Designing a minibinder against a YkgJ family cysteine cluster protein

The target was a YkgJ family cysteine cluster protein from Bacteroidota, possibly a single domain of it, and the binder was a 63-residue miniprotein.

Target sequence: MNKQKQMTKSGKRAIPKPIEYLKKTYRKKGKKLTTFLRGLMIRKVRGLDSLSKELHKQAFERIDCLKCANCCTKMSPTYSKTDIKRISKHLGMTYDEYFDKYCYKDESGDIMNKKTPCQFLLKNNKCGIYEVRPSDCKNFPHTQYNDFKLYITSTHKQNIEYCPITLDIVERMHEIVIEKGKKSLSAKDARED

Starting binder: MAKIDKNGNPPFGEVAVRQVKRAKKILKEKGLTVDEYLIKAEKAGMSEEVISNIEKVLKAILS

The two are predicted to dock like this:
Amino acid sequence: MNKQKQMTKSGKRAIPKPIEYLKKTYRKKGKKLTTFLRGLMIRKVRGLDSLSKELHKQAFERIDCLKCANCCTKMSPTYSKTDIKRISKHLGMTYDEYFDKYCYKDESGDIMNKKTPCQFLLKNNKCGIYEVRPSDCKNFPHTQYNDFKLYITSTHKQNIEYCPITLDIVERMHEIVIEKGKKSLSAKDARED
Amino acid sequence: MAKIDKNGNPPFGEVAVRQVKRAKKILKEKGLTVDEYLIKAEKAGMSEEVISNIEKVLKAILS
């Protein structure tokens, strides 16, 4: 079914061409949205996490990530030791075999994926290890949980260039907070928007 | 803090906030203020850039 002509379950218009949306909107609004995100670190607003969670839900209804795959093609997942234990067991490998084949440790001691595009990205843009994927992948783009501000400086500001989900969320958050001037936020603001 | 992988590509989100999450946990466990933690981190050799980021983020989310 072509989502281009349908409203989502939450009553928002679908975004049928997410890469086109990303490039066009980031080119036009990227600087403004980056400045907005930076300002959120000092702005006194309440309920940002509740707003973010609902915007996240709606963004995944509007955007088919199988038509994008930028995170798996242009970004690097990272690992915890627990991720490697789970994944290596699933693949029938030892921890060290998986690490040596697919990972490296950087200067900060962080466990990084060697290959971009990701070694598990399939031709249909699905993940070949979806059920056991790293928590970094499962939680991407880190907008569905508490502590939205924790991710602003390093993650959300970066991701509005790479991830149409993050871009949709931040663009709408800017509309609600700045254009509509709301300072006490909740999921209701995303539903009424 | 613009972390990139060895291929020039950005990481997902979790690795970039690890130092802040660790700092938050230590503050809570040891009953330290943000400023007390940062003094100890500086003496232990943490870079000024990482310290500045931890300070900025923790003061924003704990205020």

The site combined loops, short helices and strands. The binder's N-terminal loop ran past target D106, D110 and S76, setting binder F12 against target C71, M75, P77 and F140, while its first helix lay on target L150 and Y151. All structures and effects on binding described here were computed, and none was measured.

1. P10->L weakened predicted binding. Leucine kept proline's packing on target M75, Q158 and Y162 and its backbone hydrogen bond with target S76. However, binder K3 lost its salt bridges to target D106 and D110, and binder D5 switched from target S76 to Y104, so the cost may have arisen elsewhere in the loop.

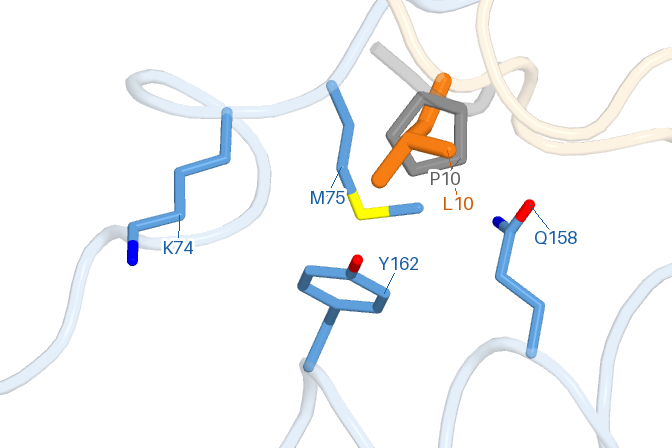
P10->L beside target M75, Q158 and Y162, with the old side chain gray, the new one orange and target residues blue. Here and below, any dashes link polar atoms that lie close in one sampled model; the text goes by what most predictions agree on, which may be fewer bonds.

2. The model said K3->E weakened the interface. Lysine had formed salt bridges with target D106 and D110, whereas glutamate found no lasting partner. That acidic patch probably repelled the reversed charge.

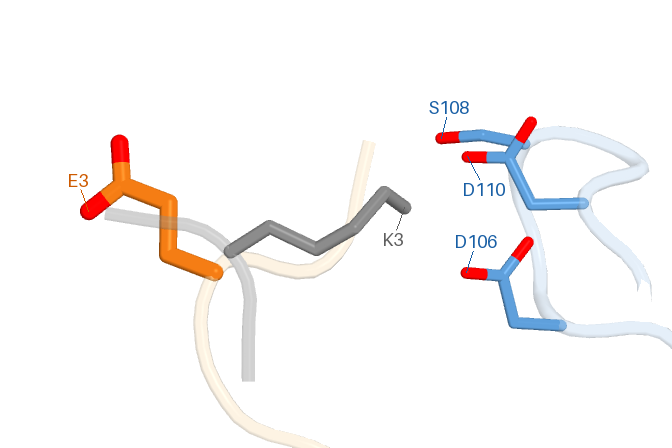
K3->E near target D106, S108 and D110.

3. Following P10->F, the complex was predicted to be less stable. Proline had rested on target M75, Q158 and Y162, but the phenylalanine mutant could not be placed reliably, leaving no contacts to explain the result.

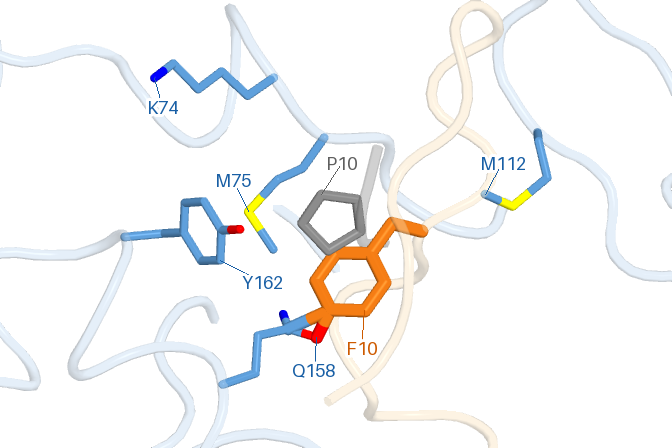
P10->F near target M75, Q158 and Y162.

4. Against the running best, still the starting design, K56->Q left predicted affinity about level. It removed a positive charge from beside target K157, and glutamine only grazed target T153. That apparent repulsion seems to have cost little.

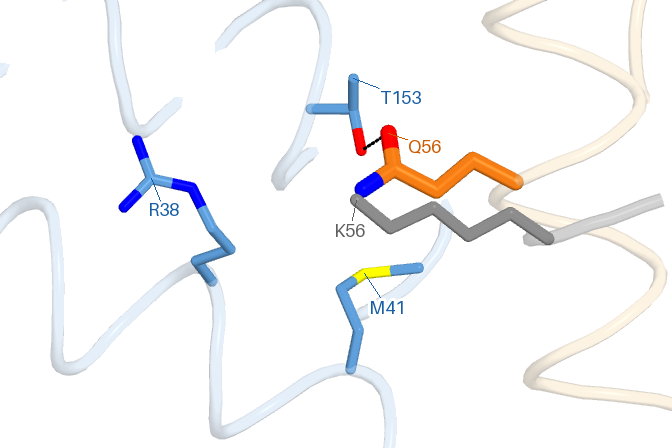
K56->Q near target R38, M41 and T153.

5. Q19->R strengthened predicted binding and became the running best. Glutamine, in the first helix, had made no persistent contact; arginine reached target D110 with a salt bridge, plausibly suiting the acidic patch. Binder E14 and R18 also gained hydrogen bonds to target N139 and S135, respectively.

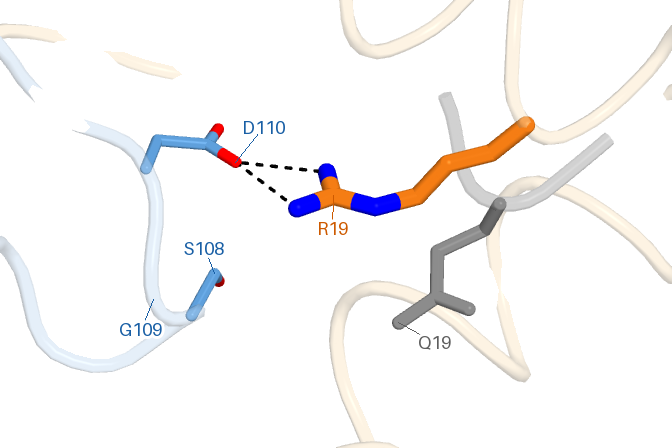
Q19->R near target S108, G109 and D110.

6. In the model, S47->V greatly strengthened the interface, and it was carried forward. Serine, in the third helix, had only brushed target E107 and S108. The binder shifted, and valine packed on target M41 while its backbone hydrogen-bonded to target T153. Binder A16 and V17 gained packing on target Y151 and Y145, respectively. A nonpolar side chain here probably favored this new seating.

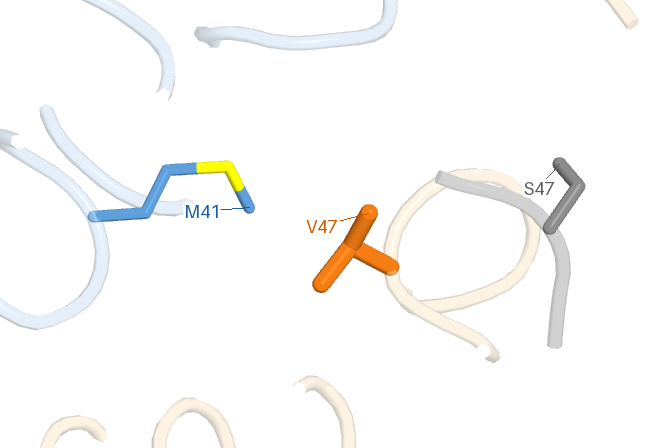
S47->V beside target M41, with the old binder laid onto the new pose.

7. Following G13->T, E14->K and K24->R together, the modelled complex was less stable. Threonine traded glycine's backbone hydrogen bond to target D136 for contacts with target H142 and T155. Lysine removed a like-charge pairing with target D136 but gave up glutamate's contacts with target S135 and H142. Arginine kept the salt bridge to target D147 but left target L150. No single replacement could be blamed.

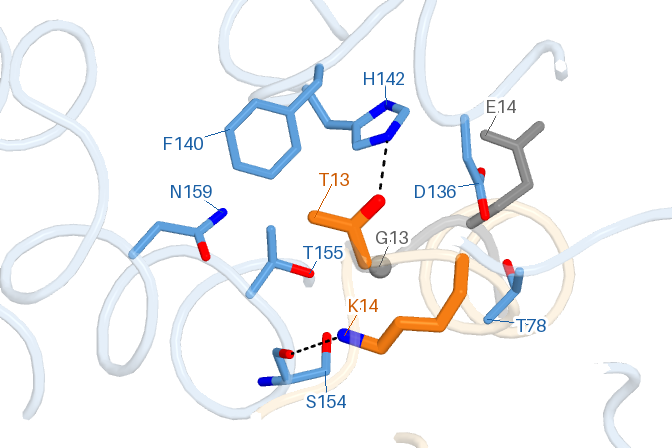
E14->K and G13->T near target D136, H142 and T155.

8. Relative to the running best, E14->I, L38->F and E42->D lowered predicted affinity sharply. Isoleucine packed on target T78 and D136 but lacked glutamate's hydrogen bond to target S135. In the second helix, phenylalanine kept leucine's partners, target M41, K149 and L150, and aspartate added a salt bridge to target R38. Binder I51 slipped off target L150. Losing E14 again was suggestive, but its effect was never isolated.

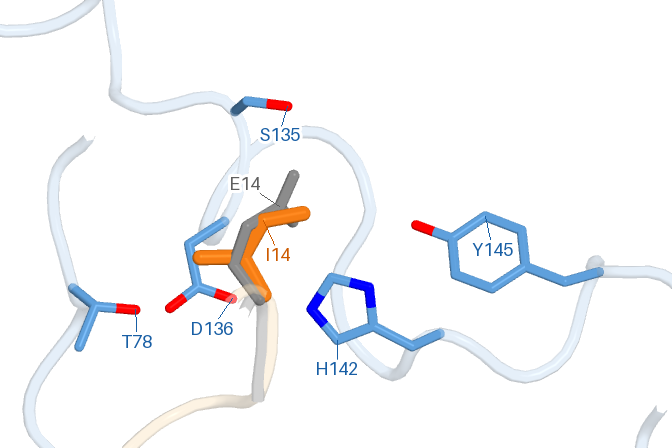
E14->I near target T78, S135, D136 and H142.

9. N9->D, P11->V and E42->Q strengthened predicted binding, and all three entered the running best. Aspartate gave up asparagine's packing on target K74 but hydrogen-bonded to target T116. Valine added nonpolar packing on target M112 and kept the backbone bond to target Q158. Glutamine, like glutamate, rested on target I42, and binder E48 gained a salt bridge to target R38. The credit could not be divided.

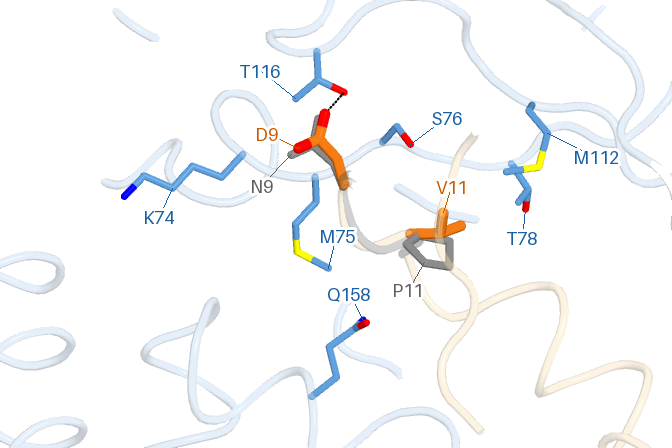
P11->V and N9->D near target K74, M112, T116 and Q158.

10. The model had I39->V leaving the interface essentially intact, and it was not kept. Both side chains packed on target I42 from the second helix, so isoleucine's extra carbon appeared dispensable.

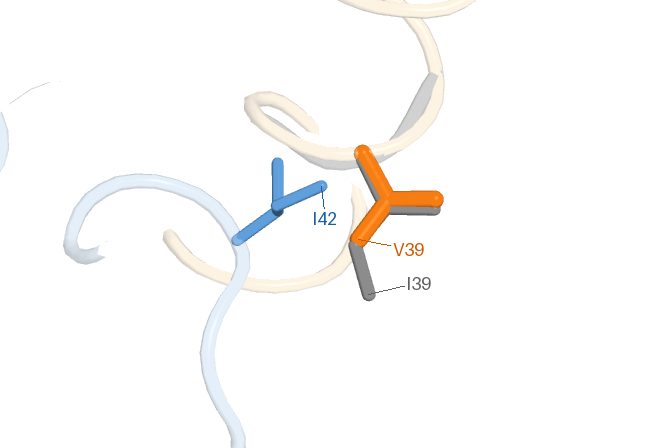
I39->V beside target I42.

11. After D5->N, the complex was predicted to be about equally stable, and aspartate stayed. Its hydrogen bond to target S76 gave way to glancing contacts, and binder N7 lost its bond to the backbone of target K114. Neither bond seemed decisive.

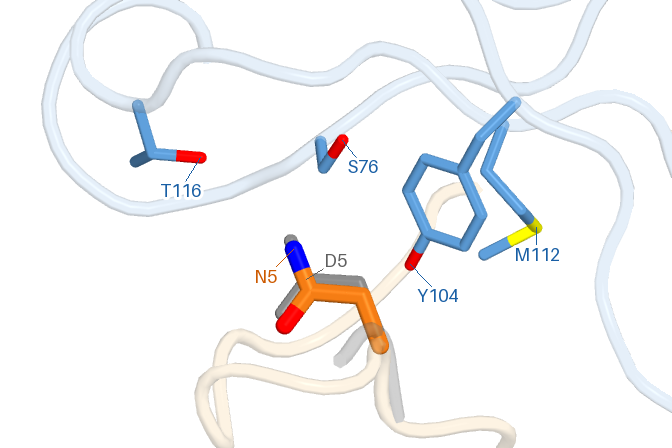
D5->N near target S76, Y104, M112 and T116.

12. Compared with the running best, V11->Y, V17->P and E48->R reduced predicted affinity greatly. Tyrosine still touched target M112 but lost the backbone bond to target Q158. Proline kept valine's packing on target Y145 and Y151, though it may have strained the first helix. Arginine forfeited glutamate's salt bridges to target R38 and K157, which would tend to repel it. Any of the three could have contributed.

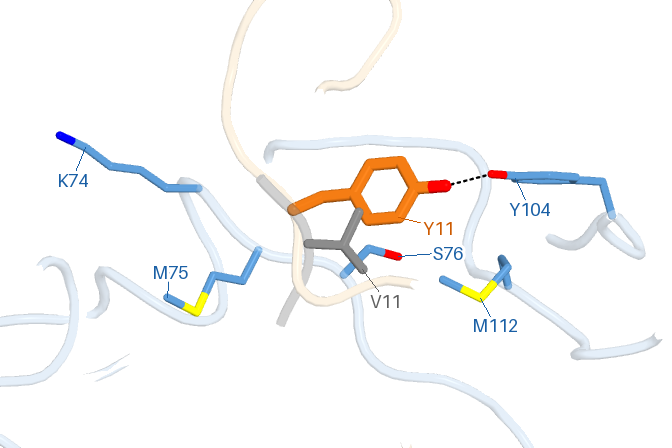
V11->Y near target S76, Y104 and M112, with the old binder laid onto the new pose.

13. P10->R left predicted binding about unchanged and was not adopted. Arginine preserved the packing on target M75, Q158 and Y162 and the backbone bond with target S76. Proline was therefore not essential in this later background, and size alone could not explain the leucine and phenylalanine results.

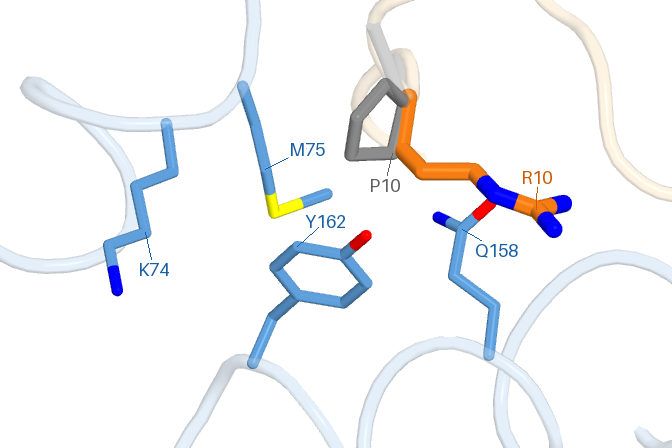
P10->R beside target M75, Q158 and Y162.

14. According to the model, D35->E left the interface about as strong, and the running best stood. Aspartate's salt bridge from the second helix to target K149 disappeared with the longer side chain, suggesting that this pair contributed little.

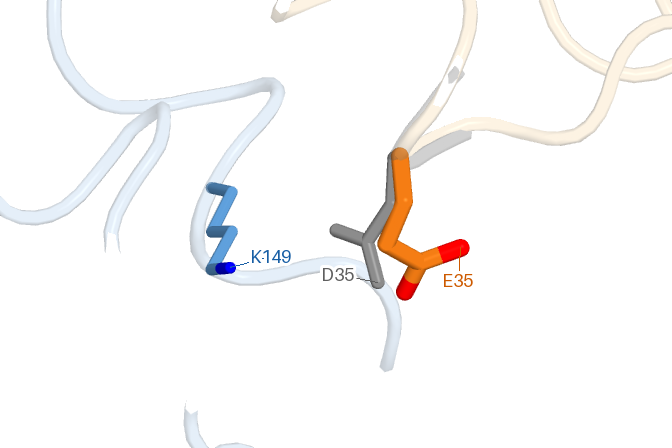
D35->E near target K149.

15. Following V47->I, computed stability was much the same, and valine was retained. Isoleucine still packed on target M41 but lost the packing and backbone bond with target T153. The nonpolar contact with methionine was perhaps the part that mattered.

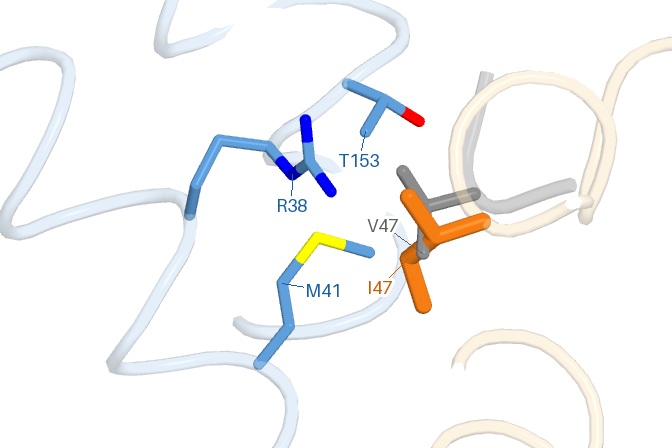
V47->I near target R38, M41 and T153.

16. With the running best as the baseline, V15->R kept predicted affinity about level and was set aside. Valine had packed on target D110 from the first helix; arginine merely skimmed it and formed no salt bridge. Nearby opposite charge was apparently not enough.

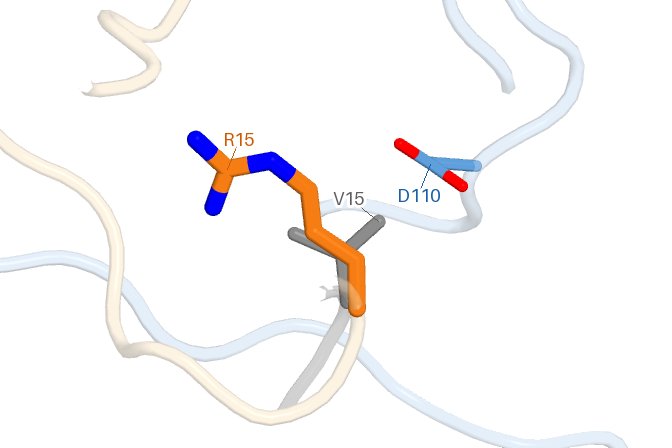
V15->R near target D110.

17. D9->H, G13->K and V47->Q weakened predicted binding severely. Histidine lost aspartate's hydrogen bond to target T116, and lysine lost glycine's backbone bonds to target D136 and H142. The binder shifted, with glutamine leaving target M41 for E107 and S108, where serine had once sat. This fitted a need for nonpolar character at position 47, although the other replacements confounded the comparison.

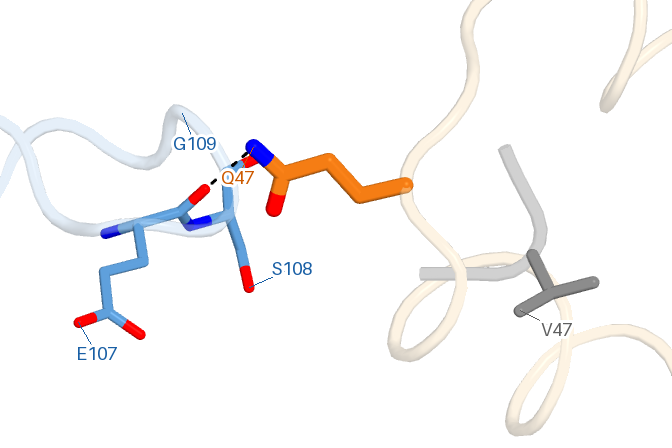
V47->Q near target E107, S108 and G109, with the old binder laid onto the new pose.

The best design overall was mutant 9, carrying N9->D, P11->V, Q19->R, E42->Q and S47->V. Its predicted binding was far better than the start's, and its interface was modelled with confidence.

Final binder: MAKIDKNGDPVFGEVAVRRVKRAKKILKEKGLTVDEYLIKAQKAGMVEEVISNIEKVLKAILS

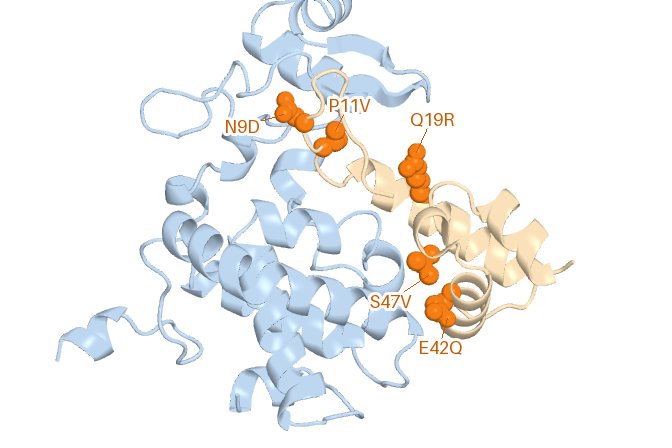
The final complex, with the target pale blue, the binder pale orange and side chains that differ from the start as orange spheres.

The predictions favored a binder that held the target with both its loop and its helices. In the loop, that meant positive K3 at target D106 and D110, proline or, in the later design, arginine at position 10, and aromatic F12 against target M75 and F140, although F12 was never varied. Binder D9 and V11 were favored as part of a group. Among the helices, the clearest preference was valine or isoleucine at position 47, against target M41. Binder A16, V17, V20, L38 and I51 supplied nonpolar packing across target Y145, L150 and Y151, and acidic E48 paired with target R38 and K157. Arginine helped at position 19, though in the final model binder R18 held the salt bridge to target D110.

The predictions argued against glutamate at binder position 3, leucine or phenylalanine at 10, and probably a polar side chain at 47. Replacing G13, E14 or E48 also looked risky, but that evidence came only from combined mutants.